# Designing a minibinder against MhqR

The target was the HTH-type transcriptional regulator MhqR, from Actinomycetes.

Target sequence: MSDAGPAGTAPQDAEDRRARSEARMADRDARRAKVDVWRSLMEVHAMVLAELEHEFATRHGLSISEFDALSNIPTGGVRLRELTDRVVLSQSALSRLVDRLERRGLVERSVLPDDSRAVYVRLTSAGRRLMLAAVHTNAAVVERSFADRLSTPELGTLGTVLGRLRPRRDTE

Starting binder: DDDDDDEYYYYFMMRKYGLGDLFRIARGVLDPEEMRELFRLFREFSSRRPRNRAEQRRLKRKFIRQAKALIREARRKRRR

Predicted starting complex, target first:
């Protein structure tokens, strides 16, 4: 058992350990960069939502949830159950929200003569006027807080990239 | 006057029906008067009260056909 003990480590073994360490570091750096992009998107989205919540409350007395519900009510109205499917709220939470909007005179409920179990919700004239104004508030916030801070080429690239990530539409 | 040609409003509302790309195509082709006609057609469509999802899809397809016809006619006019 002649054993060259300590001198048995060749320069190749040290280089191999260094290469593996550098590979692991590069992998962690690549993962960190990916997560950082996602975190940045989340932070920008949260900032825009905070601006929207502030402007809706200040200008219109609306929460984002109320705006979202109103925006999902077509001119002819919508079944209350269908509205539940369109918004991210439980049926009971949506019913209470619609009660608040109705008390403000922004929406009205009705029951159709030939389907007494179907409750329809529609915008009143006041609700439609408020929604016209609120849509413009939404656009102004998006422009100020997000879109106007980017160049036209940057917006084009972002639109293309996000288009690859979102579900395909079904309108054709 | 404030709601029958409000482009931001109709883009926002048409997107809720998955019609955002149709709107962008129309905006690239139609003049302002033709855009007002598109918005009138959308109001007719959205003012209906479908009884079920099959009827809703049929009404949406009718609107899409009407919008495409409007776009085709506008393109024909501009080939001169």
């Amino acid at each position: 058992m002649s054993d060259a003990g300590p001198a048995g480590t060749a320069p190749q073994d040290a280089e191999d350990r260094r290469a593996r360490s550098e590979a692991r570091m590069a992998d962690r750096d690549a993962r960190r960069a990916k997560v950082d992009v996602w975190r940045s998107l989340m932070e920008v989205h949260a900032m825009v939502l905070a601006e929207l919540e502030h402007e809706f409350a200040t200008r219109h007395g609306l929460s984002i949830s109320e705006f979202d519900a109103l925006s999902n009510i077509p001119t002819g109205g919508v079944r209350l159950r269908e509205l539940t499917d369109r918004v991210v709220l439980s049926q009971s939470a949506l019913s209470r929200l619609v009660d608040r909007l109705e008390r403000r005179g922004l929406v009205e409920r009705s029951v159709l003569p030939d389907d007494s179990r179907a409750v329809y919700v529609r915008l009143t004239s006041a609700g439609r006027r408020l929604m016209l104004a609120a849509v413009h508030t939404n656009a102004a916030v998006v422009e100020r807080s997000f879109a106007d801070r980017l160049s036209t080429p940057e917006l084009g690239t972002l639109g293309t990239v996000l288009g690859r990530l979102r579900p395909r539409r079904d309108t054709e | 006057d404030d709601d029958d040609d409000d482009e931001y409003y109709y883009y926002f509302m048409m997107r809720k029906y998955g019609l955002g790309d149709l709107f962008r195509i129309a905006r690239g082709v139609l003049d302002p008067e033709e855009m007002r006609e598109l918005f009138r057609l959308f109001r007719e469509f959205s003012s209906r009260r479908p009884r079920n999802r099959a009827e809703q899809r049929r009404l949406k397809r009718k609107f899409i056909r009407q919008a495409k016809a409007l776009i085709r006619e506008a393109r024909r006019k501009r080939r001169r």

Every structure here was computed rather than measured, and every verdict on binding is a prediction drawn from those structures.

## The binder's helices

The first trial mutated the binder's tyrosine 9 to phenylalanine, phenylalanine 12 to tryptophan and leucine 19 to isoleucine, which seemed to hurt predicted binding. Neither version docked convincingly, so contacts offered no explanation.

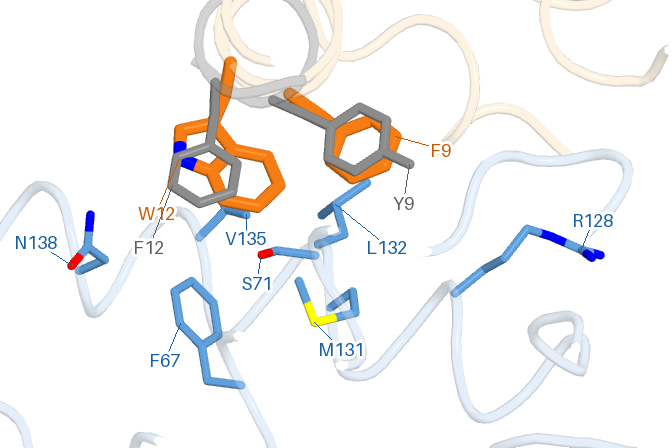
Mutations to Trp12 and Phe9 near the target's Phe67, Met131 and Val135, with old side chains gray, new ones orange and target residues blue. Throughout, dashed lines are the polar contacts of just the one model drawn; the text goes by what most predictions agree on, which may be fewer bonds.

Predicted affinity following glycine 18 to proline, arginine 53 to tyrosine and glutamine 56 to arginine also turned out lower. With no reliable placement to interpret, the starting design remained the baseline.

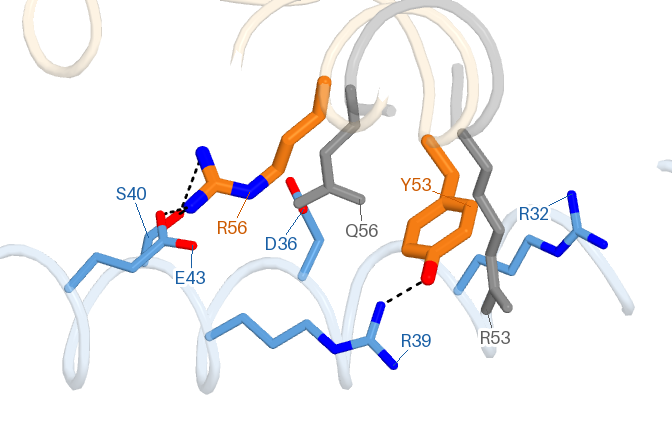
Mutations to Arg56 and Tyr53 near the target's Asp36, Arg39 and Glu43, with the old binder overlaid on the new pose.

Given methionine 13 to leucine, aspartate 21 to asparagine and serine 47 to alanine, the model expected improved binding. A credible complex appeared: Asn21 rested against the target's Asp170, Ala47 grazed its Thr75 and Gly76, and Leu13 had no consistent partner. Removing a negative charge beside Asp170 may have helped, though no mutation was isolated. This became the baseline.

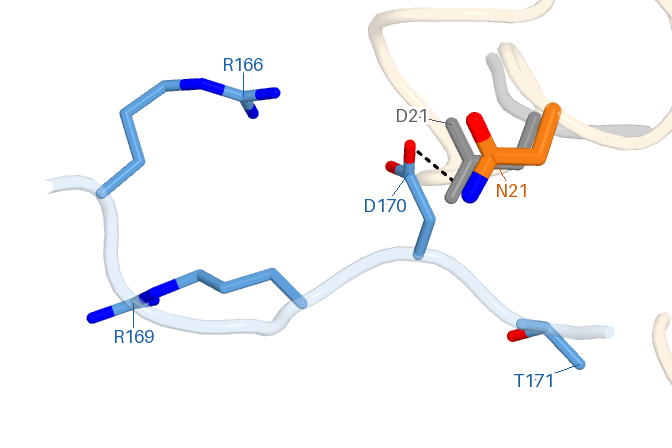
The mutation to Asn21 near the target's Arg169, Asp170 and Thr171.

## Helix 1 and the target's 128–139 stretch

Introducing aspartate 6 to asparagine, tyrosine 8 to valine and glycine 20 to aspartate sharply decreased predicted affinity, and the docking became unreliable. Asp6 had hydrogen-bonded to the target's His136, and Tyr8 had lain against its Val135, His136 and Ala139. The new Asp20 might also have been repelled by the target's nearby Asp170.

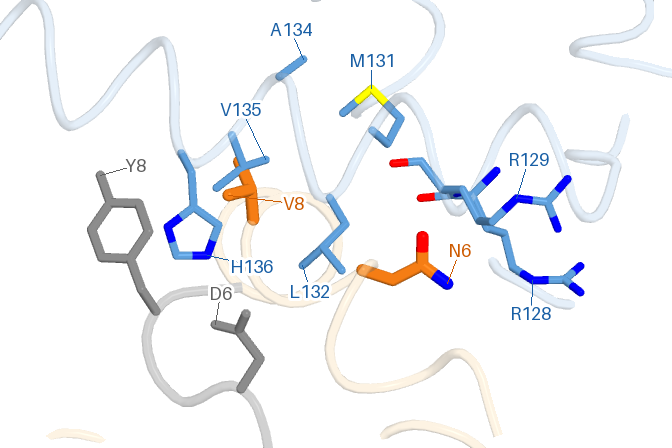
Mutations to Val8 and Asn6, overlaid on the earlier pose near the target's Leu132, Val135 and His136.

The model suggested that phenylalanine 12 to threonine with lysine 68 to proline left affinity far lower, again without a dependable complex. Phe12 had nestled against the target's Phe67, Ser71 and Val135, a largely hydrophobic patch that small, polar threonine would cover poorly. Lys68 had only brushed the target's Glu172, but proline could have disrupted helix 4.

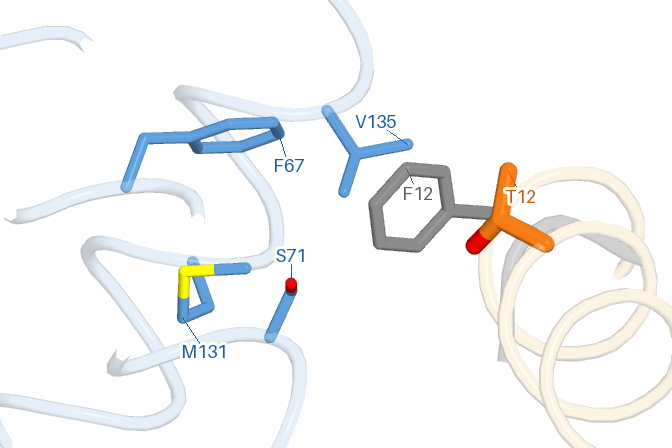
The mutation to Thr12, overlaid on the earlier pose near the target's Phe67, Ser71 and Val135.

## The target's 74–77 loop

Next came serine 46 to aspartate alone, which gave a much tighter predicted binder. Ser46, in helix 3, already hydrogen-bonded to the target's Thr75 and, backbone to backbone, to Gly76. Aspartate kept these links, added hydrogen bonding that included Thr75's backbone, and packed against Pro74. A carboxylate is a good acceptor for a loop's exposed donors, which probably explained the gain. Asp46 joined the baseline.

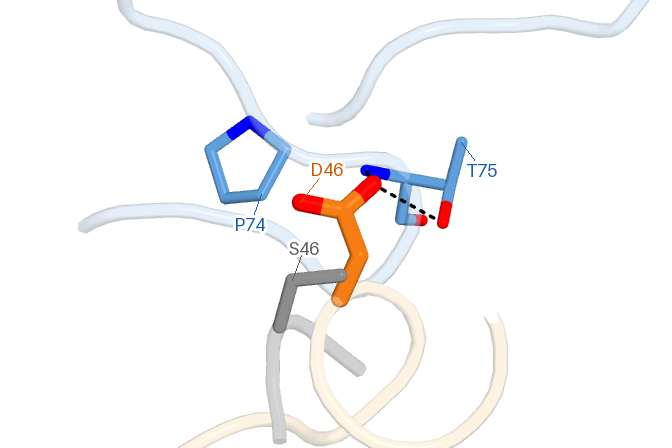
The mutation to Asp46 beside the target's Pro74 and Thr75.

## Around the target's Met131 and Leu132

Changing tyrosine 9 to glutamine and tyrosine 10 to threonine seemed to hurt badly, leaving no trustworthy predicted complex. Tyr9 had covered the target's Met131, Leu132 and Val135, while Tyr10 hydrogen-bonded to its Arg128. Glutamine would be a poor substitute for a ring on that greasy surface, and threonine has much less reach than tyrosine.

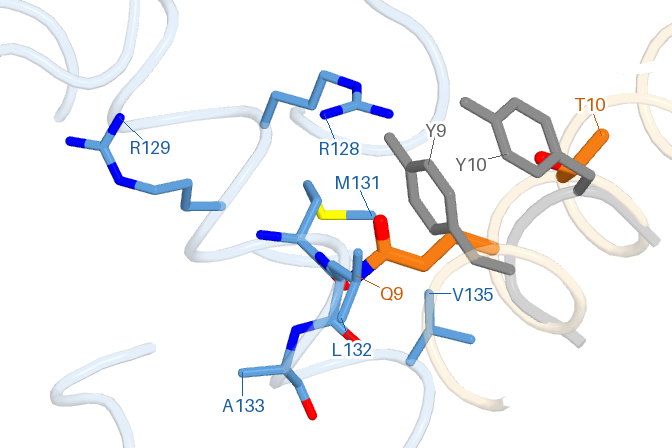
Mutations to Gln9 and Thr10, overlaid on the earlier pose near the target's Arg128, Met131 and Leu132.

Computed affinity following tyrosine 9 to phenylalanine, lysine 16 to tyrosine and lysine 60 to phenylalanine turned out far lower, and the placement became uncertain. Phe9 kept the ring, and Lys60 had no regular contact to lose. Lys16, however, had formed a salt bridge with the target's Asp68 and a hydrogen bond with its Ser71. Losing that charge was a plausible cause, though Tyr9's hydroxyl may have mattered too.

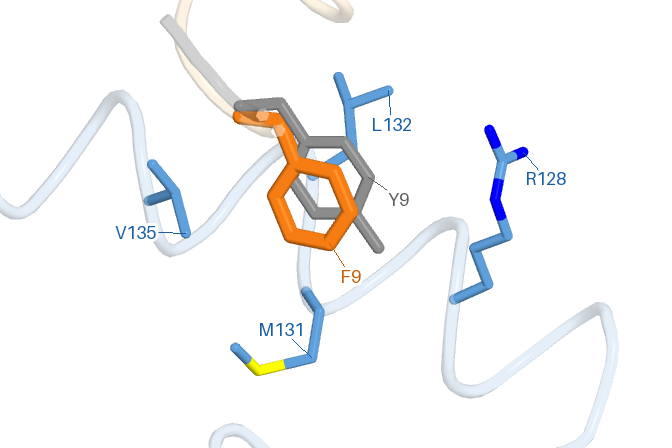
The mutation to Phe9, overlaid on the earlier pose near the target's Met131, Leu132 and Val135.

## The loop after the binder's helix 3

Given aspartate 46 to arginine and asparagine 52 to histidine, the model expected greatly diminished binding. Arg46 still met the target's Pro74 and Gly76 and reached the backbone of Ile73, but the hydrogen bonds to Thr75 vanished. Position 52 had no stable contact in either form, so replacing an acceptor with a long, positive donor at 46 was the likelier culprit.

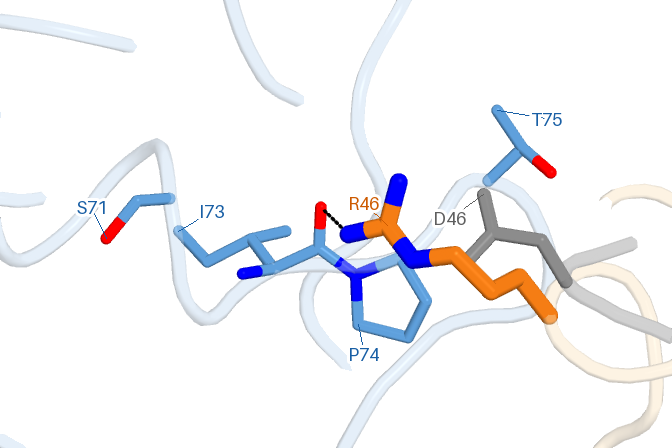
The mutation to Arg46 near the target's Ile73, Pro74 and Thr75.

Introducing isoleucine 25 to arginine, arginine 49 to leucine and glutamate 55 to aspartate increased predicted affinity. Positions 25 and 55 made no lasting contacts. Leu49 gave up arginine's hydrogen bond to the target's Ser110, but kept packing on Leu112 and Tyr120, suitable partners for a hydrophobic side chain, and also reached Gly76 and Gly77. Elsewhere, the binder's Asn21 gained hydrogen bonds to the backbone of the target's Asp170 and Glu172. All three mutations were carried forward.

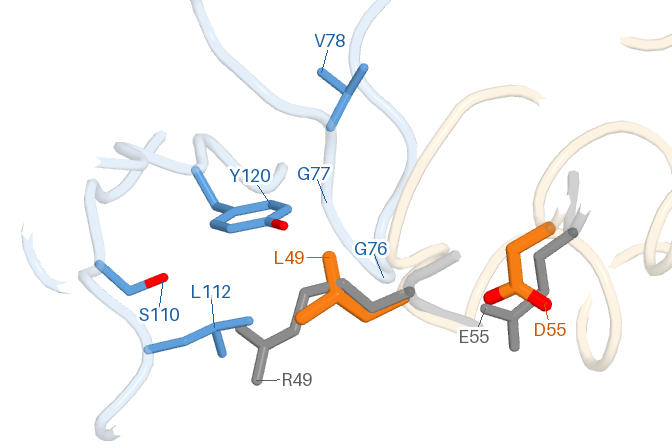
Mutations to Leu49 and Asp55, with the target's Gly76, Gly77, Leu112 and Tyr120.

## The edges of the interface

The model suggested that leucine 13 to glutamine left affinity lower. Leu13 had no persistent target contact, and Gln13 merely skimmed the target's Ser71. Yet the binder's Tyr9 lost touch with the target's Met131, and Asn21 lost its hydrogen bonds to the target's tail. Leucine may have supported the interface from within the binder.

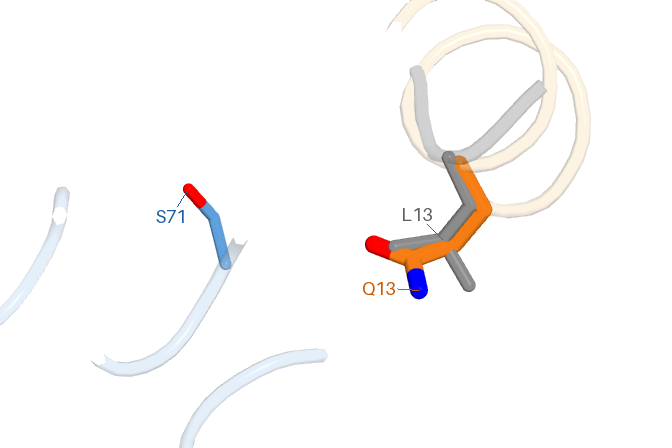
The mutation to Gln13 beside the target's Ser71.

The following trial combined tyrosine 8 to methionine, asparagine 21 to aspartate and leucine 49 to arginine, and was predicted to bind about as tightly as the baseline. Met8 lost the target's Val135, Asp21 let go of Asp170 and Glu172, and Arg49 no longer touched Gly76 or Gly77. The contacts did not explain this tolerance, which cautioned against crediting earlier gains to Asn21 or Leu49 alone. The baseline stood.

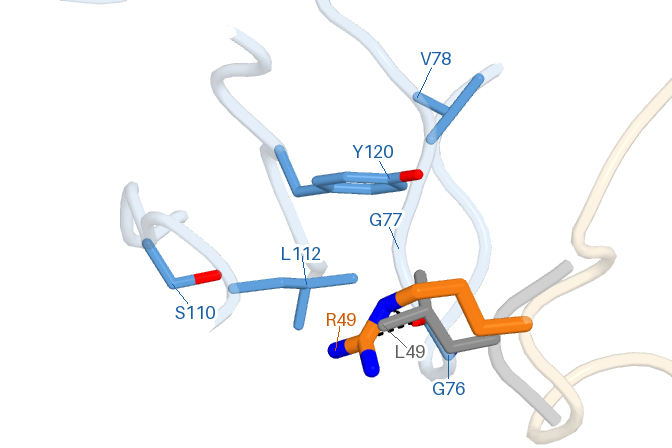
The mutation to Arg49 near the target's Ser110, Leu112 and Tyr120.

Mutating tyrosine 8 to alanine and tyrosine 10 to tryptophan seemed to hurt modelled binding. Trp10 leaned on the target's Arg128, but Ala8 scarcely reached its Val135 and His136 and lost Ala139. The binder's Asn21 also slipped from the target's Glu172. Alanine was perhaps too short for this surface.

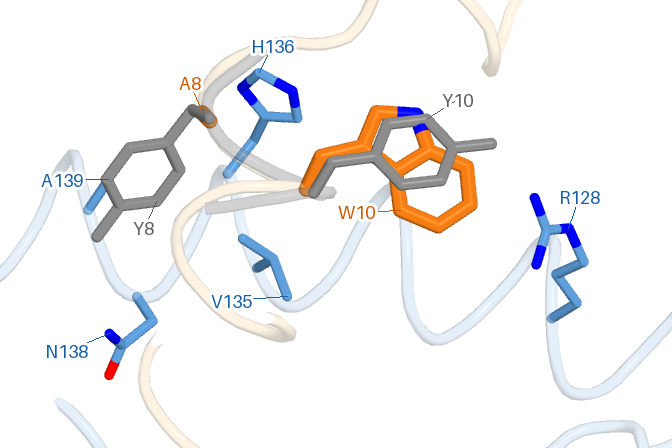
Mutations to Ala8 and Trp10 near the target's Arg128, Val135 and His136.

Predicted affinity following aspartate 3 to methionine, tyrosine 8 to glutamate and leucine 49 to asparagine turned out about unchanged. Met3 extended from the target's Leu132 to Arg128 and Arg129, Glu8 retained His136 and Ala139, and Asn49 held only Tyr120. Gains and losses may have cancelled, and none of these mutations was kept.

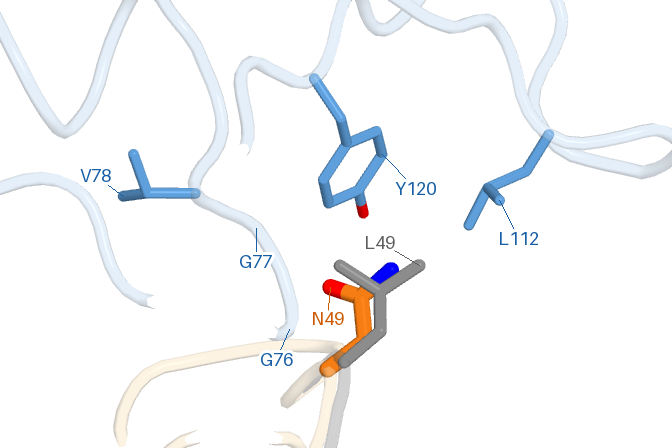
The mutation to Asn49 near the target's Leu112 and Tyr120.

## The target's 67–76 region

Given phenylalanine 12 to leucine, alanine 47 to leucine and arginine 53 to asparagine, the model expected much weaker binding and could not place the binder reliably. Leucine may have failed to replace Phe12's ring against the target's Phe67 and Val135. Alternatively, Leu47 could have crowded the target's Thr75 and Gly76. Arg53's salt bridge to the target's Asp85 was also sacrificed.

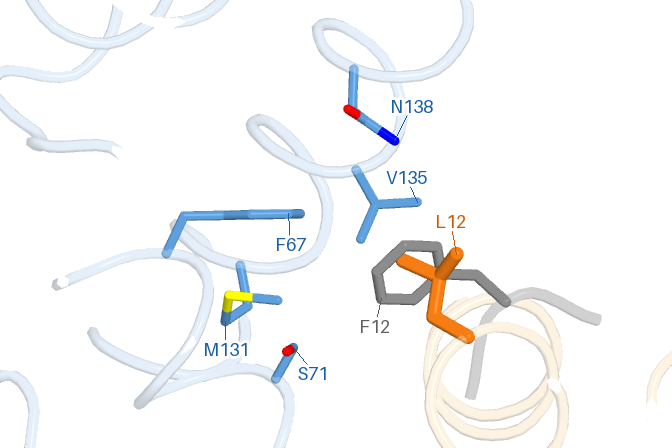
The mutation to Leu12 near the target's Phe67, Ser71 and Val135.

Reverting aspartate 46 to serine decreased predicted affinity. Only the backbone link to the target's Gly76 survived, while the contacts with Pro74 and Thr75 disappeared. This single mutation confirmed the model's preference for aspartate here.

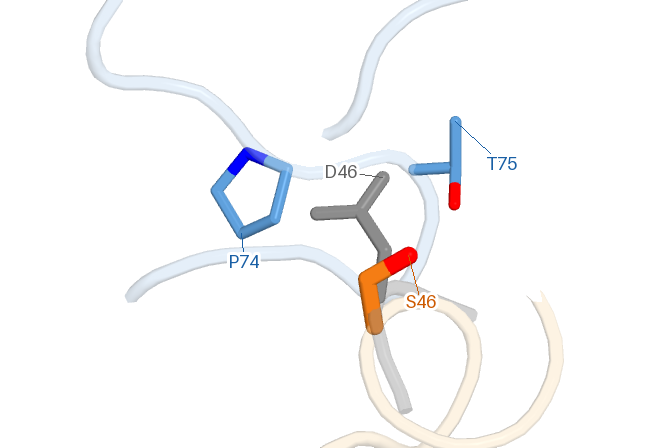
The mutation to Ser46 beside the target's Pro74 and Thr75.

## Charged residues along the binder

The model suggested that arginine 24 to lysine, arginine 53 to lysine and glutamine 56 to methionine left affinity roughly where it was. The lysines dropped the salt bridges to the target's Asp170 and Asp85, respectively, while position 56 still only grazed its Arg86. Those bridges apparently added little, as is common for exposed ion pairs. The baseline was retained.

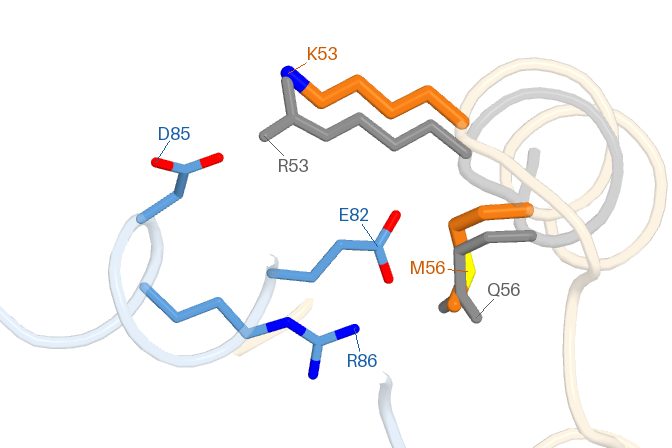
Mutations to Lys53 and Met56 near the target's Glu82, Asp85 and Arg86.

Pairing tyrosine 8 to glutamate with arginine 53 to lysine gave a tighter predicted binder than the baseline. Glu8 kept the target's His136 and Ala139 but lost Val135, and Lys53 gave up Asp85. Elsewhere, the backbone of the binder's Gly20 gained a hydrogen bond to the target's Asp170. Each mutation had previously appeared in a neutral combination, and the contacts did not clearly explain the improvement. Both were kept.

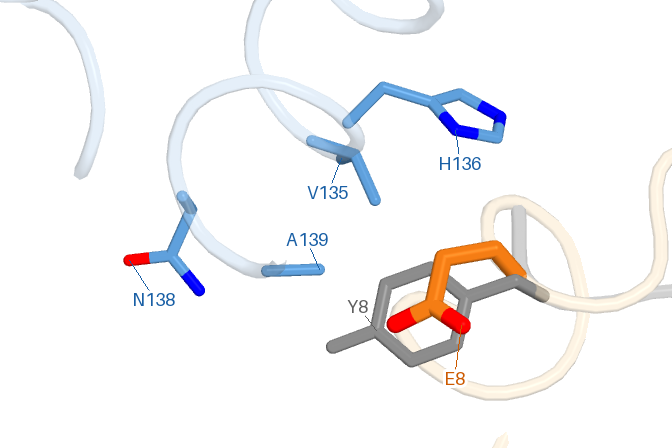
The mutation to Glu8 near the target's Val135, His136 and Ala139.

## What MhqR wants from a binder

That last variant was the best overall, with a confidently modelled interface and far better predicted binding than the start.

Final binder: DDDDDDEEYYYFLMRKYGLGNLFRRARGVLDPEEMRELFRLFREFDARLPRNKADQRRLKRKFIRQAKALIREARRKRRR

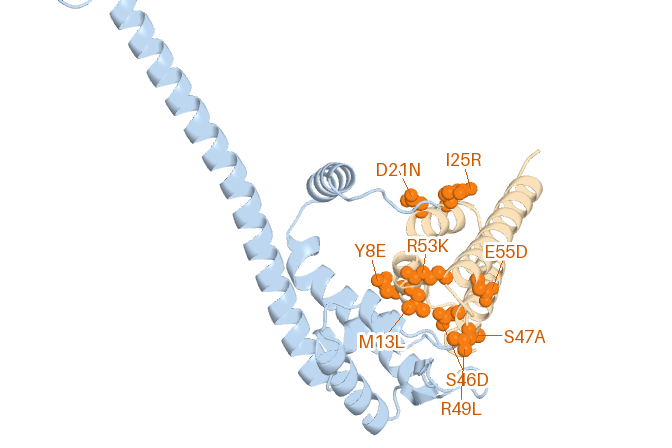
The final complex, with the target pale blue, the binder pale orange and side chains that differ from the start as orange spheres.

The predictions most clearly favored aspartate at binder position 46, hydrogen-bonding to the target's Thr75, over serine or arginine. Leucine also beat glutamine at 13, despite having no direct partner.

Evidence from combined mutations favored aromatic Tyr9 and Phe12 over the target's hydrophobic Phe67, Met131, Leu132 and Val135, with the binder's Lys16 facing the target's Asp68. Position 8 appeared to need enough length to reach the target's His136 and Ala139: tyrosine, methionine and glutamate were all accommodated. Binder residues 19–22 held the target's tail, largely through backbone hydrogen bonds, while positions 21, 24, 49 and 53 tolerated some substitution.

The predictions argued against shrinking the rings at 9 and 12, removing the positive charge at 16, or giving up the carboxylate at 46.